Engineer: The target is the uncharacterized 20.7 kDa protein of insertion element IS1223 from Lactobacillus johnsonii: MTKYSTELKIEIVSKYLNHEDSIKGLAKQYNIHWTLIRRWVDKAKCQGLAALSVKHTKTTYSSDFKLNVVRYYLTHSIGVSKVAAKFNISDSQVYNWAKKFNEEGYAGLLPKQKGRPRKVPKKSKKTTKKLELSEKQKYEEKILKQEAELERLRVENLVLKKVAARYPRYPTNKKHN

The starting design is a 68-residue minibinder: SLMSEIISVIRELIADPDMTYRQLQAFLQILRELERRPGVSSYNRRRIRQAMRRARRRMRRMEEEDNQ

The predicted pose of the binder on its target:
Amino acid sequence: MTKYSTELKIEIVSKYLNHEDSIKGLAKQYNIHWTLIRRWVDKAKCQGLAALSVKHTKTTYSSDFKLNVVRYYLTHSIGVSKVAAKFNISDSQVYNWAKKFNEEGYAGLLPKQKGRPRKVPKKSKKTTKKLELSEKQKYEEKILKQEAELERLRVENLVLKKVAARYPRYPTNKKHN
Amino acid sequence: SLMSEIISVIRELIADPDMTYRQLQAFLQILRELERRPGVSSYNRRRIRQAMRRARRRMRRMEEEDNQ
Repeated sequence: MTKYSTELKIEIVSKYLNHEDSIKGLAKQYNIHWTLIRRWVDKAKCQGLAALSVKHTKTTYSSDFKLNVVRYYLTHSIGVSKVAAKFNISDSQVYNWAKKFNEEGYAGLLPKQKGRPRKVPKKSKKTTKKLELSEKQKYEEKILKQEAELERLRVENLVLKKVAARYPRYPTNKKHN
Repeated sequence: SLMSEIISVIRELIADPDMTYRQLQAFLQILRELERRPGVSSYNRRRIRQAMRRARRRMRRMEEEDNQ
């Protein structure tokens, strides 16, 4: 069905959207017909980058990108589809990443290792930044979980206050172990 | 019972137009924990499930409004 991976399509379209090259320049660079690239760009502009995948095509996003999406979603009172549109991804990706973050923390957003990668240094161009980002990601995960727990405690406290207000004789100060 | 009163208050709060999407998510968490407690009556379990459905429906409605 598709001759080109969703990851490649996203890479090319992202370069175009970041004004790194023209459609015809990208076509020459990647040896791909410019009409295909135009089609991918138009689809992404109208429907977001997730529209470039068929449901059986796997897309790889950086852990930083996934964390940014989840952070935005958890810190704003907006729906999944608006977050998806803002980040040019599918609704299901926003929901799944937020769910994984809630269940596994930032570890659920890390890229999955396939087989036994031997190339540790292939990503070493940003090794110093990568180490700092990983530690920063751990602190951000902790802050986001604490903010979610704080909001949950605020809601629980609100519920208990309203129960007490309804029934002033209700025991609120039972000092048993 | 205190469980029944808590469920009643949560149902009212889920209907409050000032509740945010994040607060509705917190209510879903609380309702799931209440459902898992030992000794929950079938009456209260049904009320918990109804409240969860209402919260999810409202969250979907907020998503639709955000698309406009």

Where does it sit?

Analyst: Its first two helices lie against a target helix, covering hydrophobic Val155, Leu158, Val159 and Val163, with salt bridges to the flanking Arg152 and Arg166. The binder also reaches a second target segment around Leu74. All structures here are computed predictions, and each effect is judged from the modelled interface rather than measured.

Engineer: With the starting design as the reference, what does L13W in helix 1 do?

Analyst: Predicted affinity is lower. Binder Leu13 rests against target Leu158 and Lys162, whereas the mutant cannot be placed reliably. The double ring of tryptophan may be too bulky here.

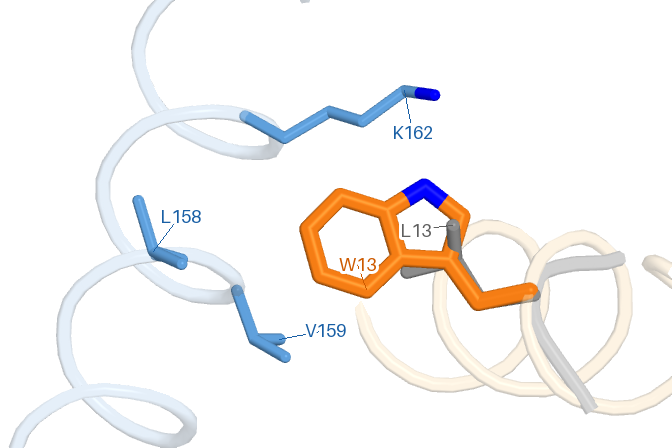
L13W is overlaid near target Leu158, Val159 and Lys162, with the old side chain gray, the new one orange and target residues blue. These views use one predicted model apiece and draw its polar contacts as dashes; only those that persist from model to model count as bonds in the text.

Engineer: And E12D next door?

Analyst: The predicted effect is neutral. The binder shifts, but the shorter acid still pairs with target Arg166, suggesting that either length serves.

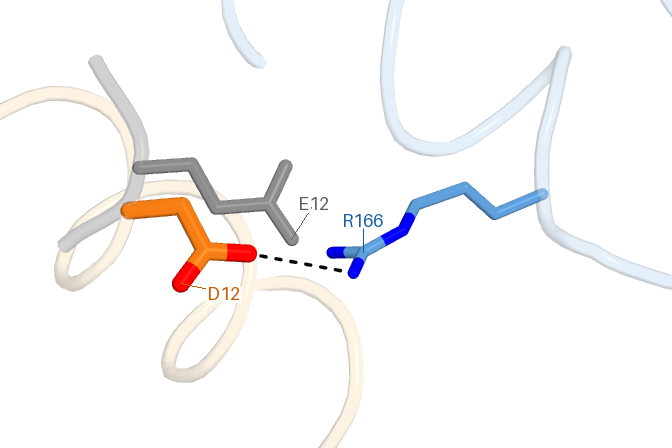
E12D is shown beside target Arg166.

Engineer: What about L2M, V9T, L13Y and E63H together?

Analyst: Predicted affinity is about the same. Binder Thr9 loses target Val163 but hydrogen-bonds to Arg166, while Met2 reaches target Tyr170 and His63 bonds to target Ser92 and Asn96. Tyr13 fits against target Leu158, Val159 and Lys162, so this position can hold an aromatic ring. The added contacts bring no net gain.

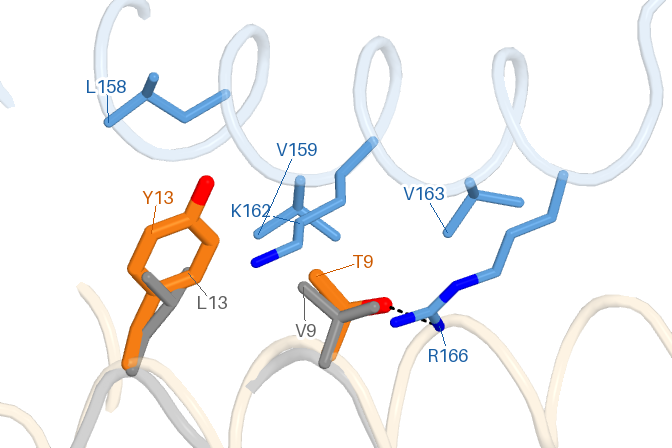
V9T and L13Y are overlaid near target Leu158, Val159, Lys162, Val163 and Arg166.

Engineer: How does the mutant with V9D, Y21A, Q23E and D66Y fare?

Analyst: The modelled interface deteriorates, leaving no dependable pose. In the reference, Val9 nestles among target Val159, Lys162, Val163 and Arg166, and Gln23 meets target Val155. Burying acids against those valines is probably costly, though no single mutation can be blamed.

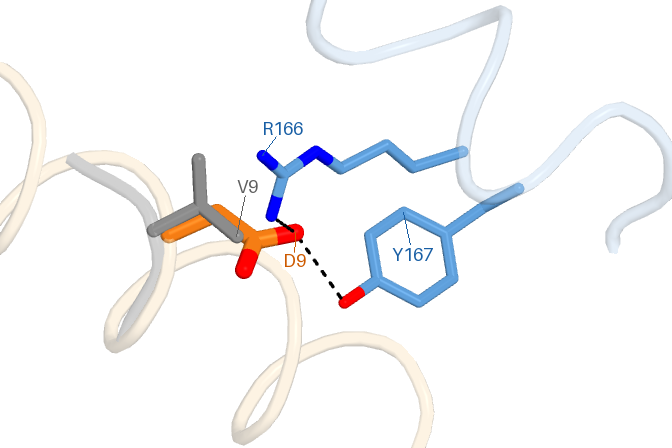
V9D is overlaid near target Arg166 and Tyr167.

Engineer: What happens with Q29P in helix 2?

Analyst: Predicted affinity hardly changes. Binder Gln29 only grazes target Arg152, and proline makes no lasting contact. Proline usually strains a helix, but the shifted pose brings binder Tyr21 onto target Ile78, which may compensate.

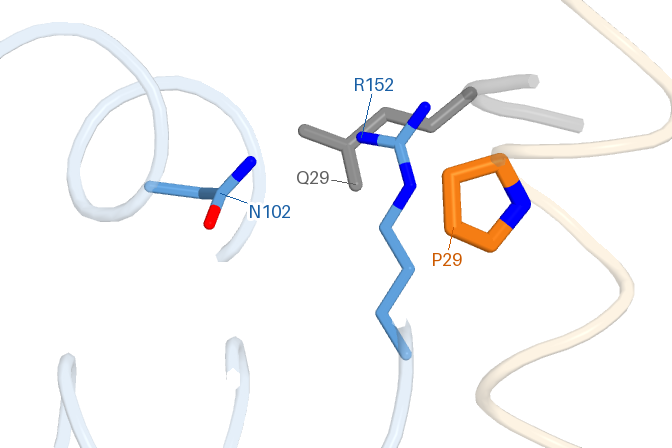
Q29P is shown with target Asn102 and Arg152.

Engineer: And F27L, in the same helix?

Analyst: Predicted affinity is higher, and this mutant becomes the reference. Both side chains lie against target Val155, so the contacts do not explain the gain. The smaller, nonplanar leucine may simply fit more comfortably.

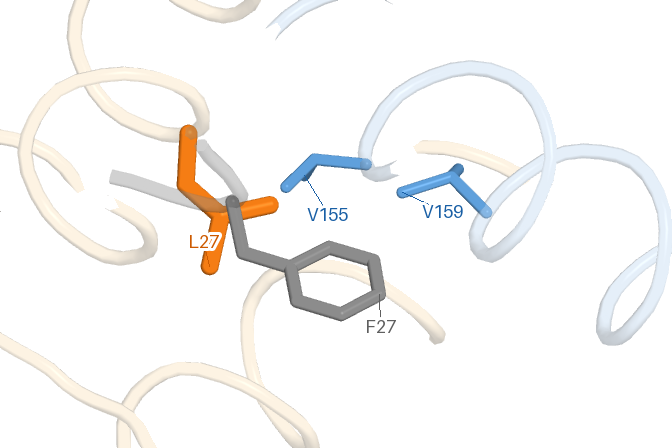
F27L is shown with target Val155 and Val159.

Engineer: What does A26G do on that background?

Analyst: Its predicted effect is neutral, so it is not kept. Binder Ala26 touches target Arg152 and Val155, while glycine just brushes Val155. The pose moves, and binder Glu33 loses its salt bridge to target Arg152. New contacts, including a hydrogen bond from binder Thr20 to target Ser77, may offset that.

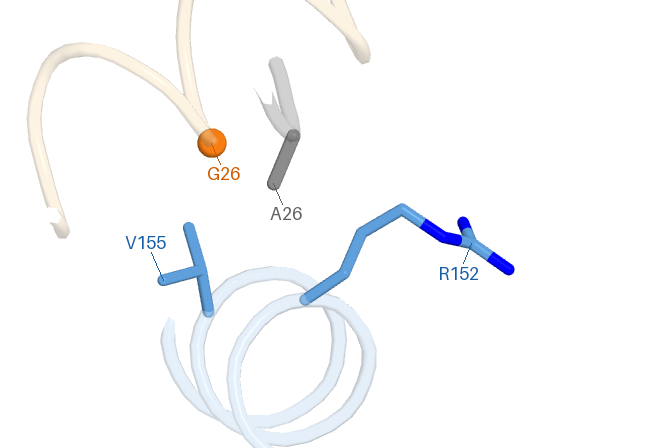
A26G is shown with target Arg152 and Val155.

Engineer: How about R22F, near the start of helix 2?

Analyst: The modelled interface is about as good as before. Binder Arg22 hydrogen-bonds to the backbone of target Tyr73 and Leu74 and touches Glu151. In a shifted pose, phenylalanine lies against target Tyr73, Leu74, Ala98 and Lys99, bonding to Tyr73 through its own backbone. Nonpolar contact seems to substitute for the polar side chain.

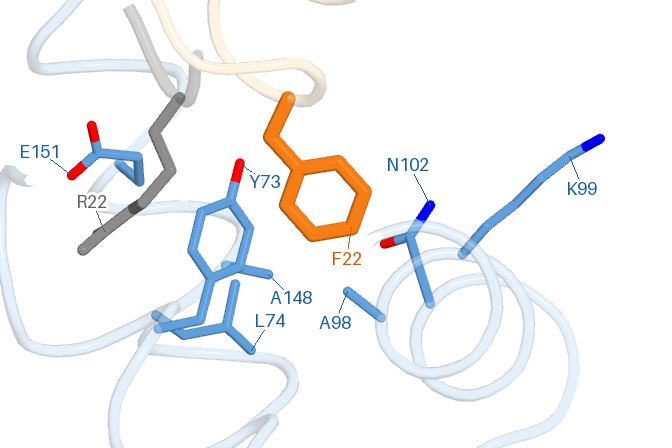
R22F is shown among target Tyr73, Leu74, Ala98, Lys99 and Glu151.

Engineer: What comes of pairing E5R with L34Y?

Analyst: The modelled interface improves, and both mutations join the reference. In helix 2, Leu34 has no stable partner, but Tyr34 reaches target Glu156 with a hydrogen bond, a natural pairing for a hydroxyl and a carboxylate. In helix 1, Arg5 leans on target Tyr167 as glutamate does, and Ile6 gains target Leu160. The new bond is a plausible cause, but neither mutation is tested alone.

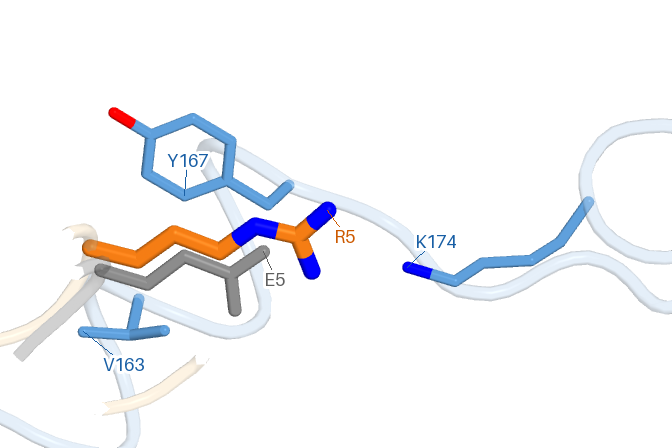
E5R is overlaid near target Val163, Tyr167 and Lys174.

Engineer: And E12D, R22T, Q29A and I30V?

Analyst: Predicted affinity stays roughly level, and the reference stands. Binder Asp12 keeps target Arg166, Ala29 keeps target Arg152, and Thr22 bonds to target Tyr73 instead of Leu74. Val30 retains only target Glu156, and the shifted binder loses its salt bridge to Arg152. Added packing from binder Ile6 and Val9 may balance those losses.

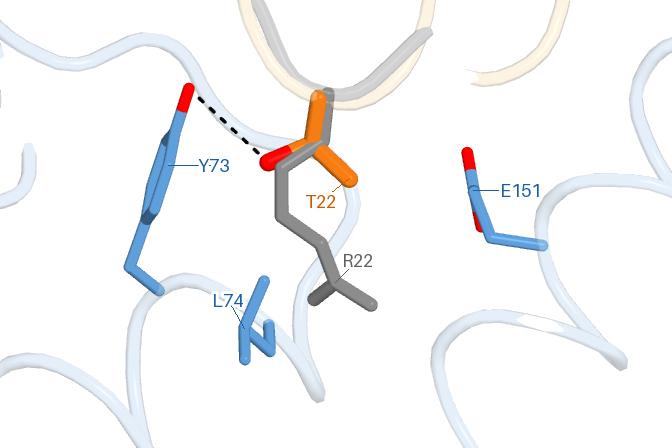
R22T is overlaid near target Tyr73, Leu74 and Glu151.

Engineer: What about Y21L, Q25R, A26G and I30V, all in helix 2?

Analyst: The predicted effect is slightly positive, and all four enter the reference. Binder Gln25 bonds to target Tyr73, whereas Arg25 reaches the backbone of Tyr73, His76 and Ile78. Arginine offers several donors, which suits the exposed carbonyls where a helix gives way to a loop. As the pose shifts, Leu21 keeps target Ile78, while the smaller Gly26 and Val30 give up packing on target Val155. Those opposing changes may explain why the gain is small.

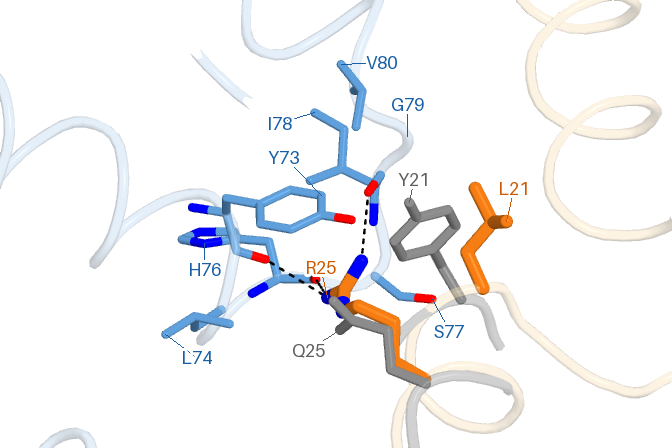
Y21L and Q25R are shown with target Tyr73, His76, Ile78 and Gly79.

Engineer: Back in helix 1, what does I10Y do?

Analyst: Predicted affinity is far lower. Binder Ile10 sits against target Val159, in the middle of the hydrophobic strip, and the mutant has no trustworthy placement. There is probably too little room for a large ring with a polar tip.

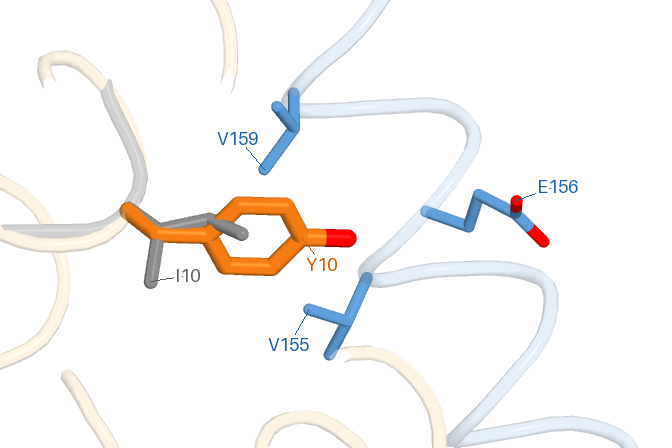
I10Y is overlaid near target Val155, Glu156 and Val159.

Engineer: How do R5L, I6E, R22T and R25I fare together?

Analyst: The modelled interface deteriorates sharply. Binder Thr22 loses arginine's salt bridge to target Glu151 and its bonds to Thr75 and Ser77. Ile25 has no side-chain donor for the target loop and meets Tyr95 instead. Glu6 puts a charge against target Val159 and Leu160. Although Leu5 gains packing, the pose moves and binder Leu13 leaves target Leu158 and Val159. R22T also occurs in a neutral mutant, so I suspect I6E and R25I more, without proof.

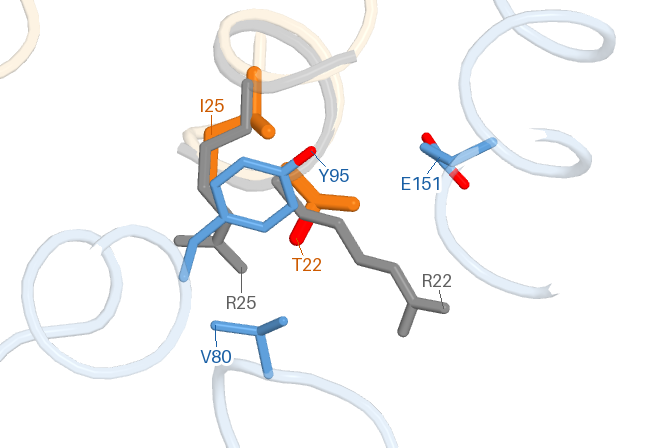
R22T and R25I are overlaid near target Val80, Tyr95 and Glu151.

Engineer: And L21Y, G26A, Y34M and D66A?

Analyst: The predicted effect is negative. Binder Met34 loses the hydrogen bond to target Glu156, and Ala66 in helix 3 only skims target Lys82, where aspartate packs. Tyr21 trades target Ile78 for a bond to Tyr73, while binder Arg25 loses its bond to that residue's backbone. Ala26 regains packing around target Val155, apparently too little to compensate.

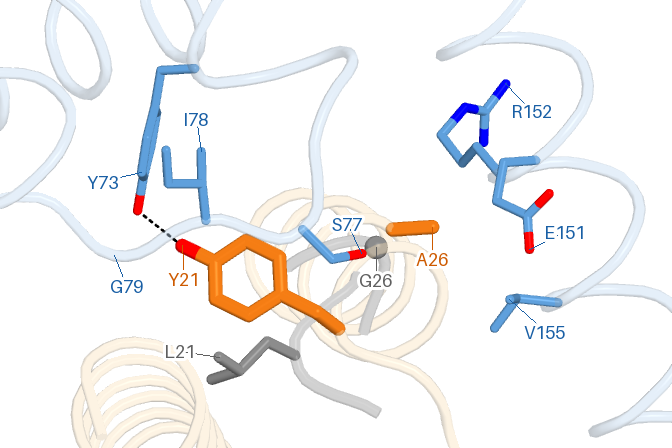
G26A and L21Y are shown with target Tyr73, Ile78, Glu151, Arg152 and Val155.

Engineer: What does R5M do alone?

Analyst: There is little change in predicted affinity, so Arg5 stays. Methionine keeps target Tyr167 and adds Tyr170, but binder Leu21 and Arg25 lose contacts with the target loop. A positive charge seems unnecessary at position 5.

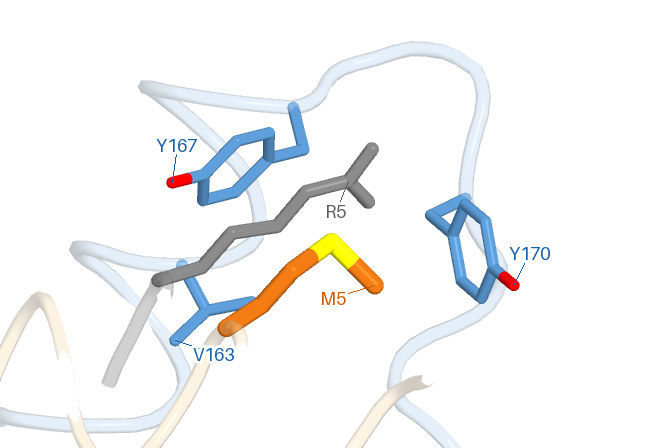
R5M is shown with target Val163, Tyr167 and Tyr170.

Engineer: What about E12D, G26A, V30I and R32Q?

Analyst: The predicted effect is neutral, leaving the reference unchanged. Binder Asp12 holds the bridge to target Arg166, Ala26 and Ile30 recover packing on target Val155, and Gln32 scarcely reaches target Lys99. Binder Tyr34 loses its packing against target Glu156, perhaps cancelling the gains.

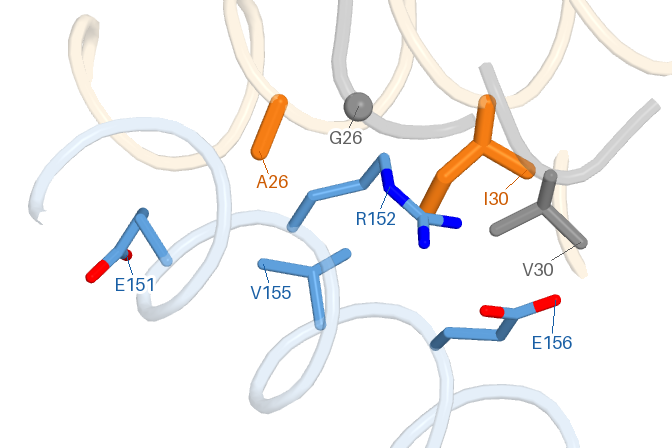
V30I and G26A are shown with target Glu151, Arg152, Val155 and Glu156.

Engineer: Which design comes out best overall?

Analyst: The one carrying E5R, Y21L, Q25R, A26G, F27L, I30V and L34Y: SLMSRIISVIRELIADPDMTLRQLRGLLQVLREYERRPGVSSYNRRRIRQAMRRARRRMRRMEEEDNQ

Its predicted affinity is far higher than the starting design's, with moderate confidence in the modelled interface.

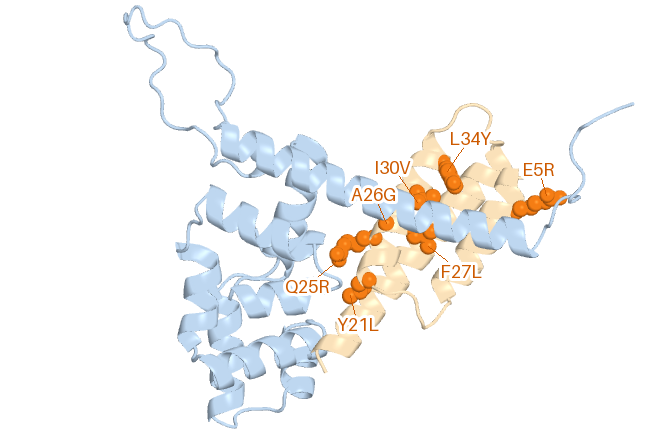
The final complex is shown with the target pale blue, the binder pale orange and side chains that differ from the start as orange spheres.

Engineer: So what does this target want from a binder?

Analyst: The predictions favor aliphatic side chains along the target's strip from Val155 to Val163, supplied by binder Ile6, Val9, Ile10, Leu13 and Leu27. Leucine at 27 is the only gain traced to a single mutation.

Around that core, they favor polar partners: an acid at binder position 12 for target Arg166, Tyr34 for target Glu156, and Arg25 for the target backbone at Tyr73, His76 and Ile78. Support for Tyr34 and Arg25 comes from combined mutations. Binder Leu21, Arg22 and Glu63 also engage that loop region, although position 22, like 5, 26, 29 and 30, tolerates some variety.

The predictions disfavor tyrosine at 10 and tryptophan at 13. Less certainly, they argue against acids at 6 and 9, and against removing the hydrogen-bond donors at 25 and 34. Extra peripheral contacts often leave predicted affinity unchanged, so the fit along the hydrophobic strip appears to come first.